# Substitutions in a minibinder against a Vibrio PRD domain-containing protein

The target was a PRD domain-containing protein from Vibrio.

Target sequence: MVETMKERMKMLLKAGVISQCAHNIALMATEALEKEWVVDIQSDQVQMAMTHFARAIDRIQLGNEISEGLDSEIFAEIKEDECYPLIQAMNKKLCDFTKIETIPDAENSFFISNLYAMYLERT

Starting binder sequence: QNPTPDEVIDKLMEEAFESLISMIKLYLYIVARRNGDDPEPFDDDDIDPRIRSLSPSQLFKLIKMLRLYLKWALGIDPQ

Predicted structure:
Amino acid sequence: MVETMKERMKMLLKAGVISQCAHNIALMATEALEKEWVVDIQSDQVQMAMTHFARAIDRIQLGNEISEGLDSEIFAEIKEDECYPLIQAMNKKLCDFTKIETIPDAENSFFISNLYAMYLERT
Amino acid sequence: QNPTPDEVIDKLMEEAFESLISMIKLYLYIVARRNGDDPEPFDDDDIDPRIRSLSPSQLFKLIKMLRLYLKWALGIDPQ
């Protein structure tokens, strides 16, 4: 596990910005991305994405999920990319860490857009 | 050193706005692919000419995407 991400999640937890549960899940997500996708987990992009993922998890668990997700035409273009099966597989893995039975579509659309952006940047 | 909760929130707001550059690049990539081009993902070249070439409809869609992304990232409405 990369120390910079550990320090970030610890800072967020101490500030009361994320729960302990979200802190732990974000670190698991970071490890999966580092191991499987060869992304630079020290980058601001990945650190911000994991922060937003953690805060979204807390929001969902409190029943305060956002109601409006990514535009359906934009999302359809993401799904048509040849890489989408890889994006979908990683998204399922990260969502499974949350133990939330059904992630709201609106929230998940932004999880997927962030994963897509990370995947595209890694090349 | 332990930043205050307010300092952490300010950092999160600054970072959310910085992440908009990535979302702009993502939208431009999607538009190019839809047009049948074979774009390089996340080209570091100046994005300004590509933004200026968007139709009014595409520009409105980009602005909406950025607004919703900020709302998602910050947990608040940026209106």

All structures and binding effects described here were computed by a structure prediction model, not measured in a laboratory.

## 1. Y29F and Y69F

Two binder tyrosines lost their hydroxyls: Y29, which lay against target L120, and Y69, which contacted target F110 and N114 and hydrogen-bonded to the latter. The pair was predicted to be neutral, and the starting design remained the current lead. The rings still met L120 and F110, but F69 left N114. New contacts elsewhere, including binder M23 with N114, may have compensated.

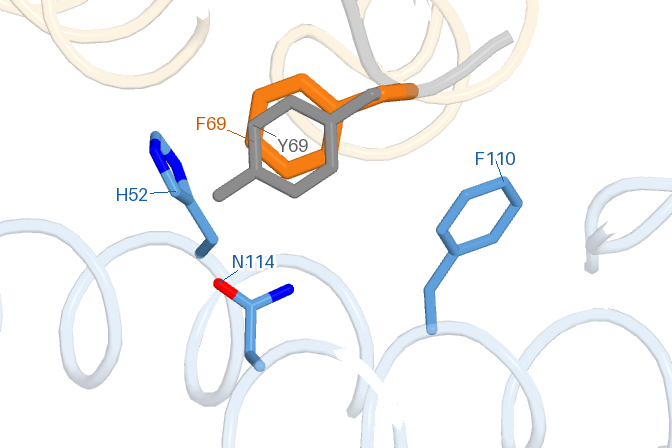
Y69F, with the old side chain in gray, the new one in orange and target H52, F110 and N114 in blue. In every panel, a dashed line is a polar contact in that particular model; the text goes by what most predictions agree on, which may be fewer bonds.

## 2. A73F

Binder A73, in helix 3, rested against target H52. Predicted affinity decreased with phenylalanine, which was discarded. The ring reached target M48 and T51 as well as H52, and its backbone hydrogen-bonded to target R55. These added contacts did not explain the loss, although the site may have had little room for bulk.

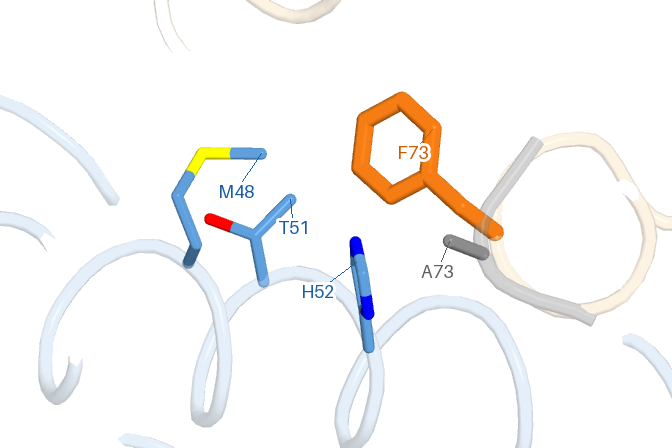
A73F with target M48, T51 and H52.

## 3. R34K

In binder helix 1, R34 lay against target E77 and formed a salt bridge with it. The lysine variant was predicted to bind more tightly and became the current lead. K34 still touched E77, without the salt bridge. Along the helix, binder E18 met target M48, binder L26 met target S113, and binder S19 hydrogen-bonded to target H52. The benefit may therefore have come from better seating of the helix.

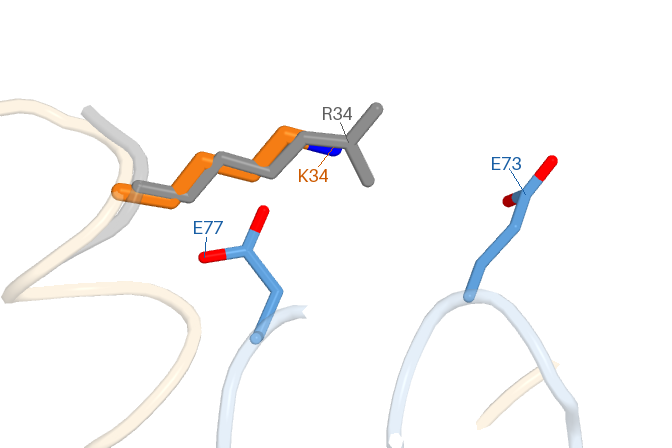
R34K with target E73 and E77.

## 4. L26F

Binder L26, in helix 1, contacted target S113 and Y116. Phenylalanine made a poorer predicted binder and was not kept. It retained Y116 and exchanged S113 for target I78, while the new contacts of binder E18 and S19 disappeared. The larger ring probably shifted the helix.

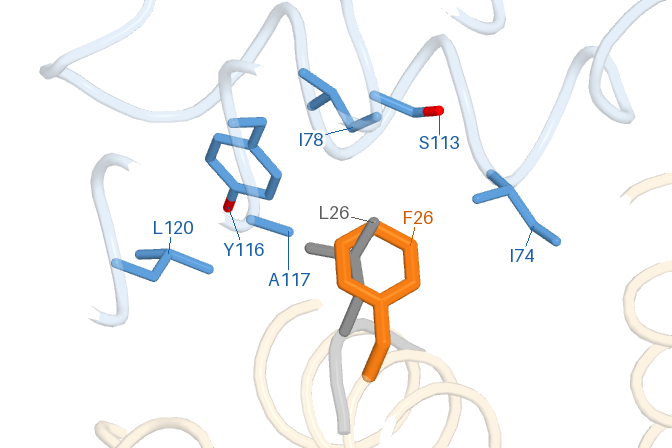
L26F amid target I74, I78, S113, Y116, A117 and L120.

## 5. L74N

Binder L74, in helix 3, only grazed target R55. Asparagine caused a large predicted loss and was rejected. It too scarcely reached R55, and helix 1 lost contacts with target V17, M48 and H52. The leucine may have supported the binder's own fold in a way that a small polar residue could not.

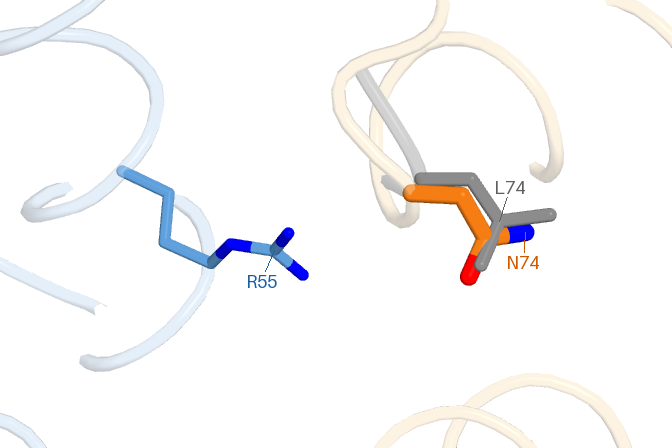
L74N beside target R55.

## 6. K61N

Binder K61, in helix 3, formed salt bridges with target D71 and E73 and touched target I74. Predicted affinity decreased sharply with asparagine, so lysine stayed. N61 made no lasting contact with the target, presumably because a short, neutral side chain could neither reach the acidic patch nor complement its charge.

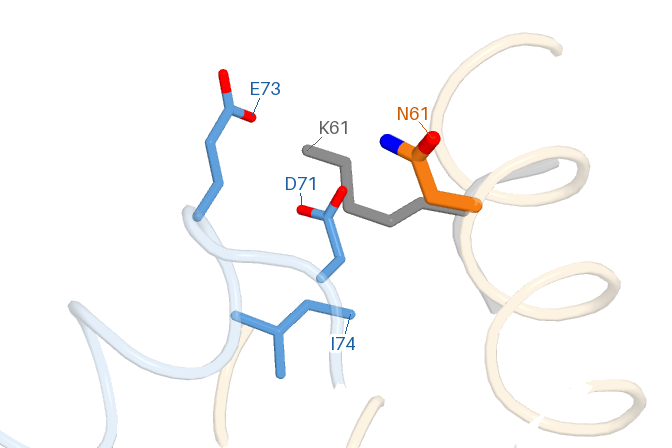
K61N with target D71, E73 and I74.

## 7. A16K and E18M

In binder helix 1, A16 brushed target H52 and E18 leaned on target M48. Substituting lysine and methionine, respectively, was predicted to be strongly deleterious, and neither was retained. K16 only skimmed M48, as M18 did target D44, and binder S19 lost its hydrogen bond to H52. A long, charged residue at position 16 may have crowded the interface, but the two effects could not be separated.

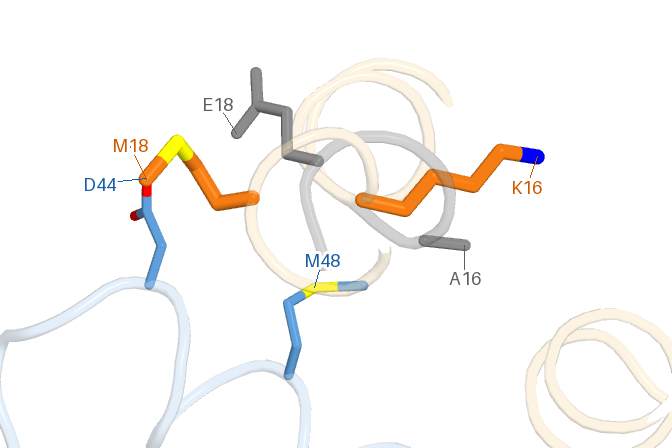
A16K and E18M near target D44 and M48, with the old binder overlaid on the new pose.

## 8. L74I

Binder L74, marginally in contact with target R55, was replaced by its isomer isoleucine. The variant was predicted to bind far more weakly and was dropped. A backbone hydrogen bond to R55 formed, but helix 1 contacts rearranged, with binder K11 leaving target M11. Since hydrophobicity was preserved, the likelier cause was shape: isoleucine branches next to the backbone and suits helices less well.

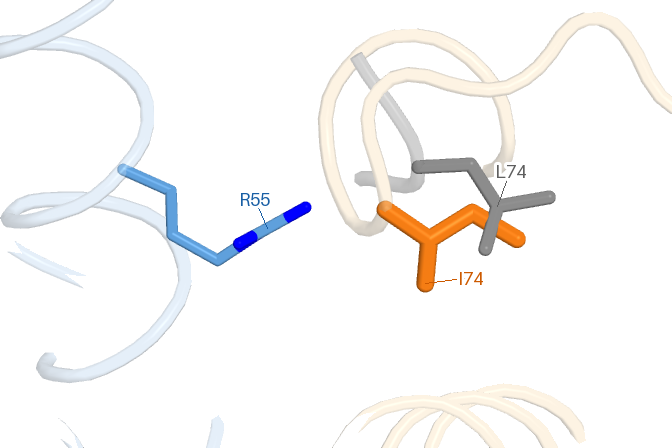
L74I beside target R55.

## 9. L74M

This step put flexible, unbranched methionine in place of binder L74, at the edge of target R55. A predicted loss followed, smaller than with asparagine or isoleucine, and leucine was kept. Contact with R55 stayed marginal, and helix 1 contacts shifted again. Together, the three variants suggested a need for leucine's particular shape, which direct target contacts did not explain.

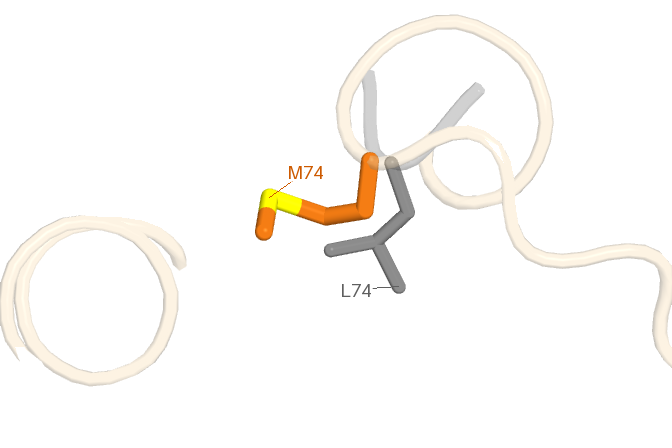
L74M, with no target residue near enough to be drawn.

## 10. Y29F

Binder Y29, which touched target Y116 and L120 from helix 1 of the current lead, was now changed to phenylalanine alone. Predicted affinity was essentially unchanged, and tyrosine stayed. F29 held on to L120 but not Y116, suggesting that the hydroxyl and the Y116 contact contributed little.

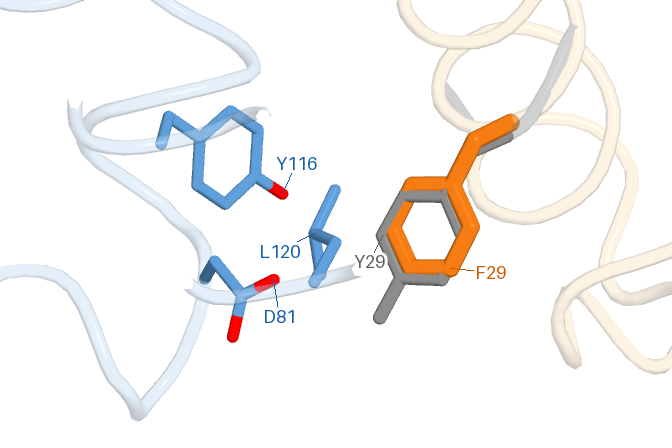
Y29F with target D81, Y116 and L120.

## 11. K11R

Binder K11, in helix 1, lay against target M11 and near the like charge of target R8. Arginine was predicted to be neutral and was not adopted. It kept both neighbors and added a salt bridge to target E3. That bridge may have been too exposed to water to add much, and the likely repulsion from R8 remained.

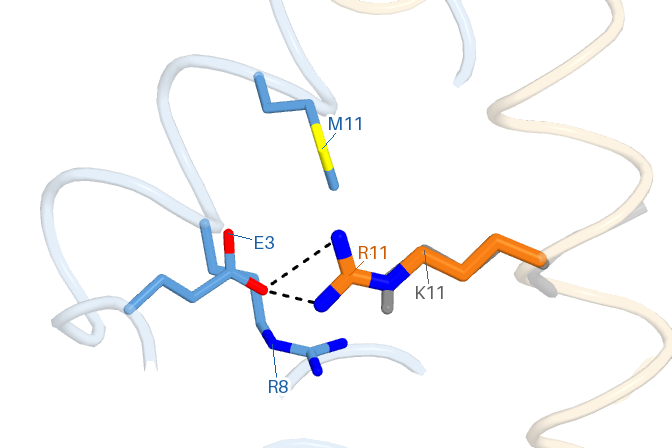
K11R with target E3, R8 and M11.

## 12. I30H and P78S

Binder I30, in helix 1, nestled against target E77, I78 and Y116, while binder loop residue P78 grazed target S67. The double variant was a much poorer predicted binder and was set aside. H30 touched target I74 and E77 but neither I78 nor Y116, and S78 had no stable partner. Weaker hydrophobic packing at position 30 was a plausible cause, though removing the proline may also have mattered.

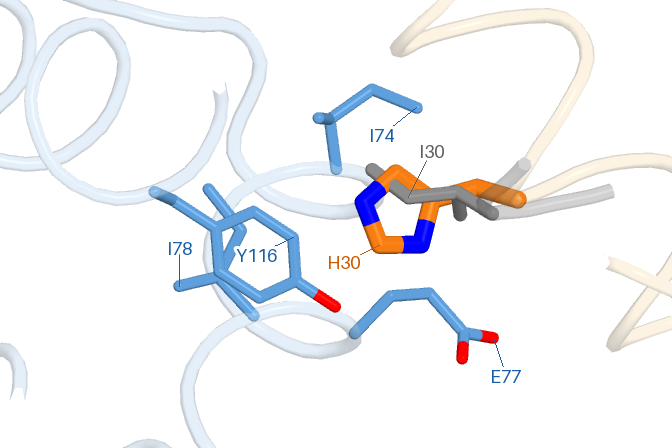
I30H with target I74, E77, I78 and Y116.

## 13. W72L

Binder W72, in helix 3, sat among target H52, A56, I66, F110, F111 and N114, hydrogen-bonding to target E107 and, through its backbone, to target R59. Leucine greatly decreased predicted affinity and was rejected. Of those partners, only I66, F110 and R59 remained. Leucine probably left the pocket underfilled, and it lacked the indole NH that can bond to a carboxylate.

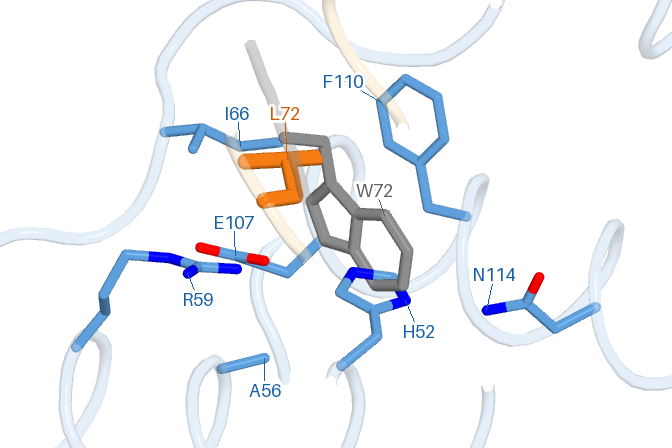
W72L amid target H52, A56, R59, I66, E107, F110 and N114.

## 14. L26F and Y69V

Binder L26 contacted target S113 and Y116, and binder Y69 engaged target F110 and N114. Enlarging the first and shrinking the second produced a large predicted loss, leaving the current lead in place. F26 added target I74 and I78, whereas V69 lost steady contact with the target. Because L26F alone had cost less in step 4, removal of the aromatic ring at position 69 probably deepened the loss.

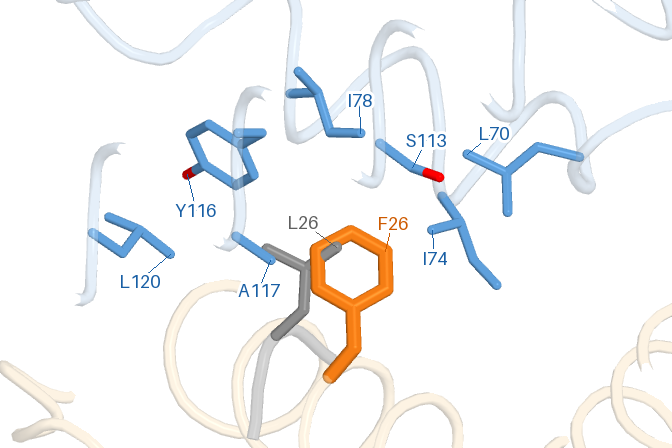
L26F with target L70, I74, I78, S113, Y116, A117 and L120.

## 15. A73E

Binder A73, adjoining target H52, was changed to glutamate. This was predicted to be strongly deleterious, and alanine was retained. The glutamate touched and hydrogen-bonded to H52, but binder S19 lost its own bond to that histidine. Taken with step 2, this suggested that the site favored a small residue, with partial burial of a charge perhaps adding to the cost.

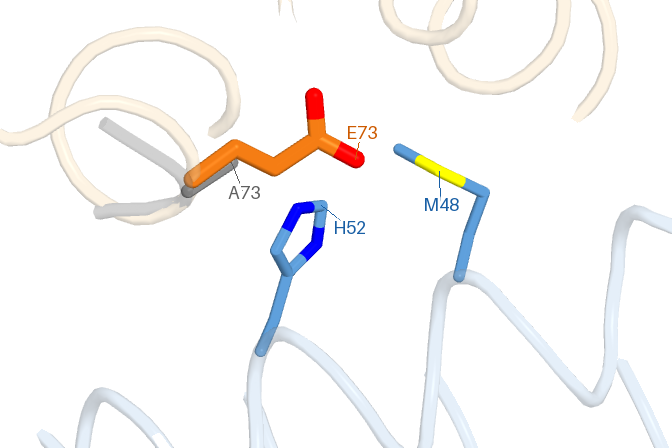
A73E with target M48 and H52.

## 16. R33H and M65Q

Binder R33, in helix 1, formed salt bridges with target E77 and D81 and hydrogen bonds with target Y116 and the E77 backbone. Binder M65, in helix 3, covered target L70 and I74. The double variant was predicted to bind more weakly and was not carried forward. H33 made no persistent contact, while Q65 kept both partners and gained a hydrogen bond to the backbone of target D71. The lost arginine network was the likelier cause, although neither substitution was tested alone.

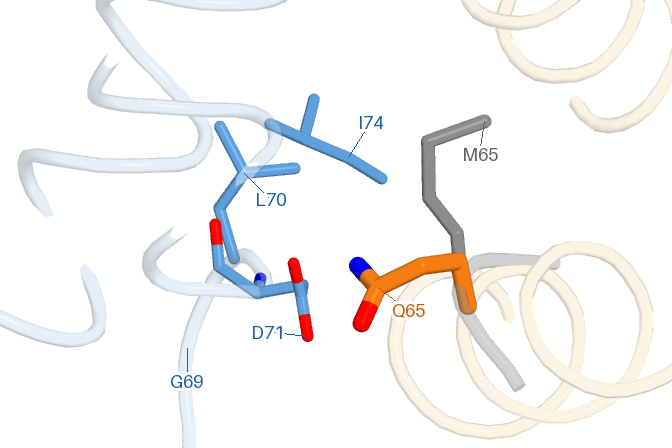
M65Q with target G69, L70, D71 and I74.

## 17. Y27M

Binder Y27, in helix 1, rested on target I74. With methionine, predicted affinity decreased steeply, so tyrosine was kept. M27 still reached I74, leaving the result unexplained locally. Contacts of binder L12, E18 and S19 changed, hinting that the rigid ring had helped to position the helix.

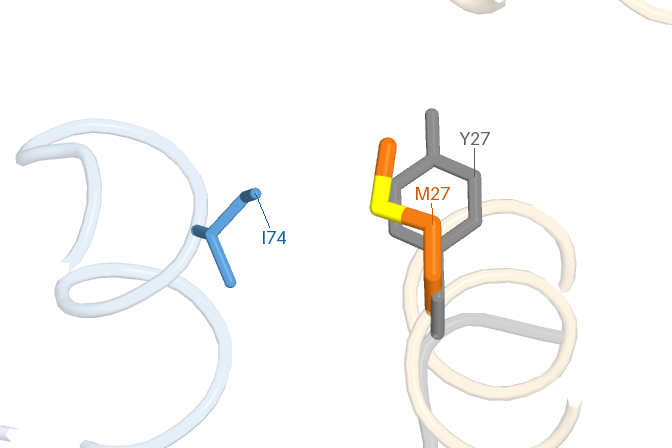
Y27M beside target I74.

## 18. Q1Y

The binder's N-terminal Q1 had no consistent contact with the target. Tyrosine there gave a poorer predicted binder and was discarded. Y1 found no partner either; binder N2 gained a hydrogen bond to target K14, and binder S19 lost its bond to target H52. These changes offered no clear explanation.

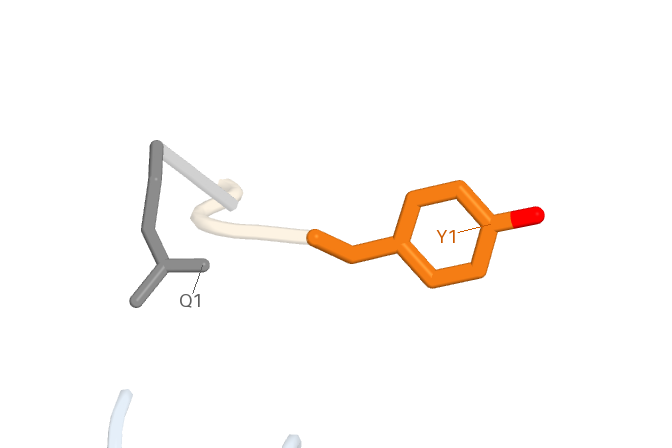
Q1Y, with the old binder overlaid on the new pose and no target residue near enough to be drawn.

## 19. P41V and K61R

Binder loop residue P41 had no steady target contact in the current lead, while binder K61 paired with target D71 and E73 and touched target I74. Valine and arginine together increased predicted affinity, and both were kept. V41 reached target L120, and R61 preserved the lysine's interactions while also lying against both acidic residues. Binder K64 gained a salt bridge to D71, and binder L26 met target A117. The added hydrophobic contact, the broader charged group of arginine, or both could have produced the gain.

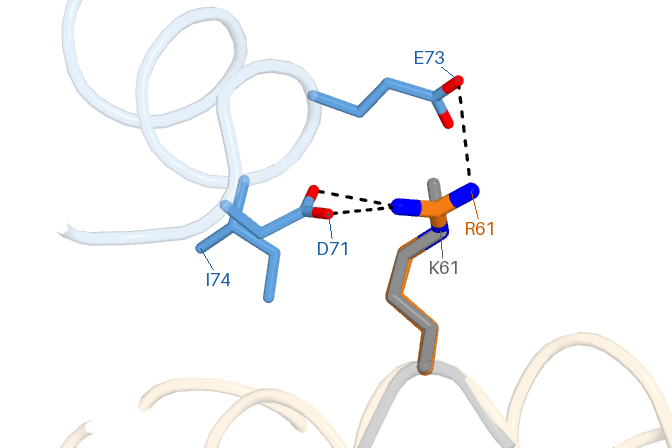
K61R with target D71, E73 and I74.

## Final design and what the predictions favored

The best design came from step 19 and carried R34K, P41V and K61R. It was a far better predicted binder than the starting design, with a confidently modelled interface in which binder K34 also formed a salt bridge with target E77.

Final binder sequence: QNPTPDEVIDKLMEEAFESLISMIKLYLYIVARKNGDDPEVFDDDDIDPRIRSLSPSQLFRLIKMLRLYLKWALGIDPQ

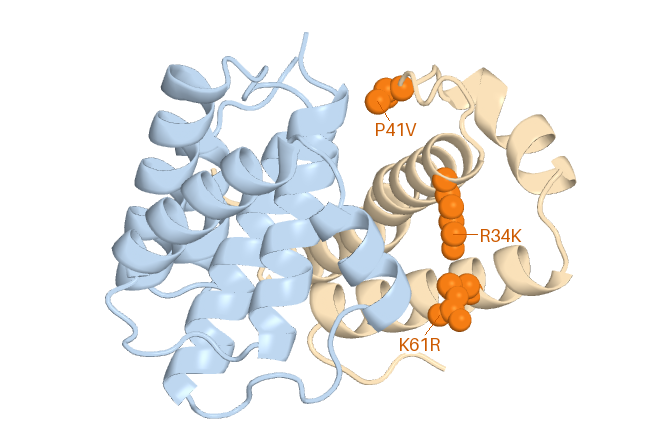
The final complex, with the target in pale blue, the binder in pale orange and side chains that differ from the start as orange spheres.

The predictions favored aromatic anchors in binder helix 3: tryptophan at 72, in the pocket around target H52, I66 and F110, and a ring at 69, whose hydroxyl appeared dispensable. They also favored long, positive side chains facing target D71, E73, E77 and D81, supplied by binder R33, K34, R61 and K64. Against the surface around target I74, Y116 and L120, the best design placed largely hydrophobic residues: L26, Y27, Y29 (where phenylalanine also served), I30, V41 and M65.

The predictions disfavored shortening the aromatic anchors or removing the charge at binder position 61, enlarging binder L26 or A73, and replacing binder Y27 or L74, even though L74 hardly met the target. Histidines at 30 and 33, and the A16K and E18M combination, also fared poorly, though only as parts of double substitutions. An extra contact or hydrogen bond was often not enough for a predicted gain, particularly when helix 1 lost contacts elsewhere.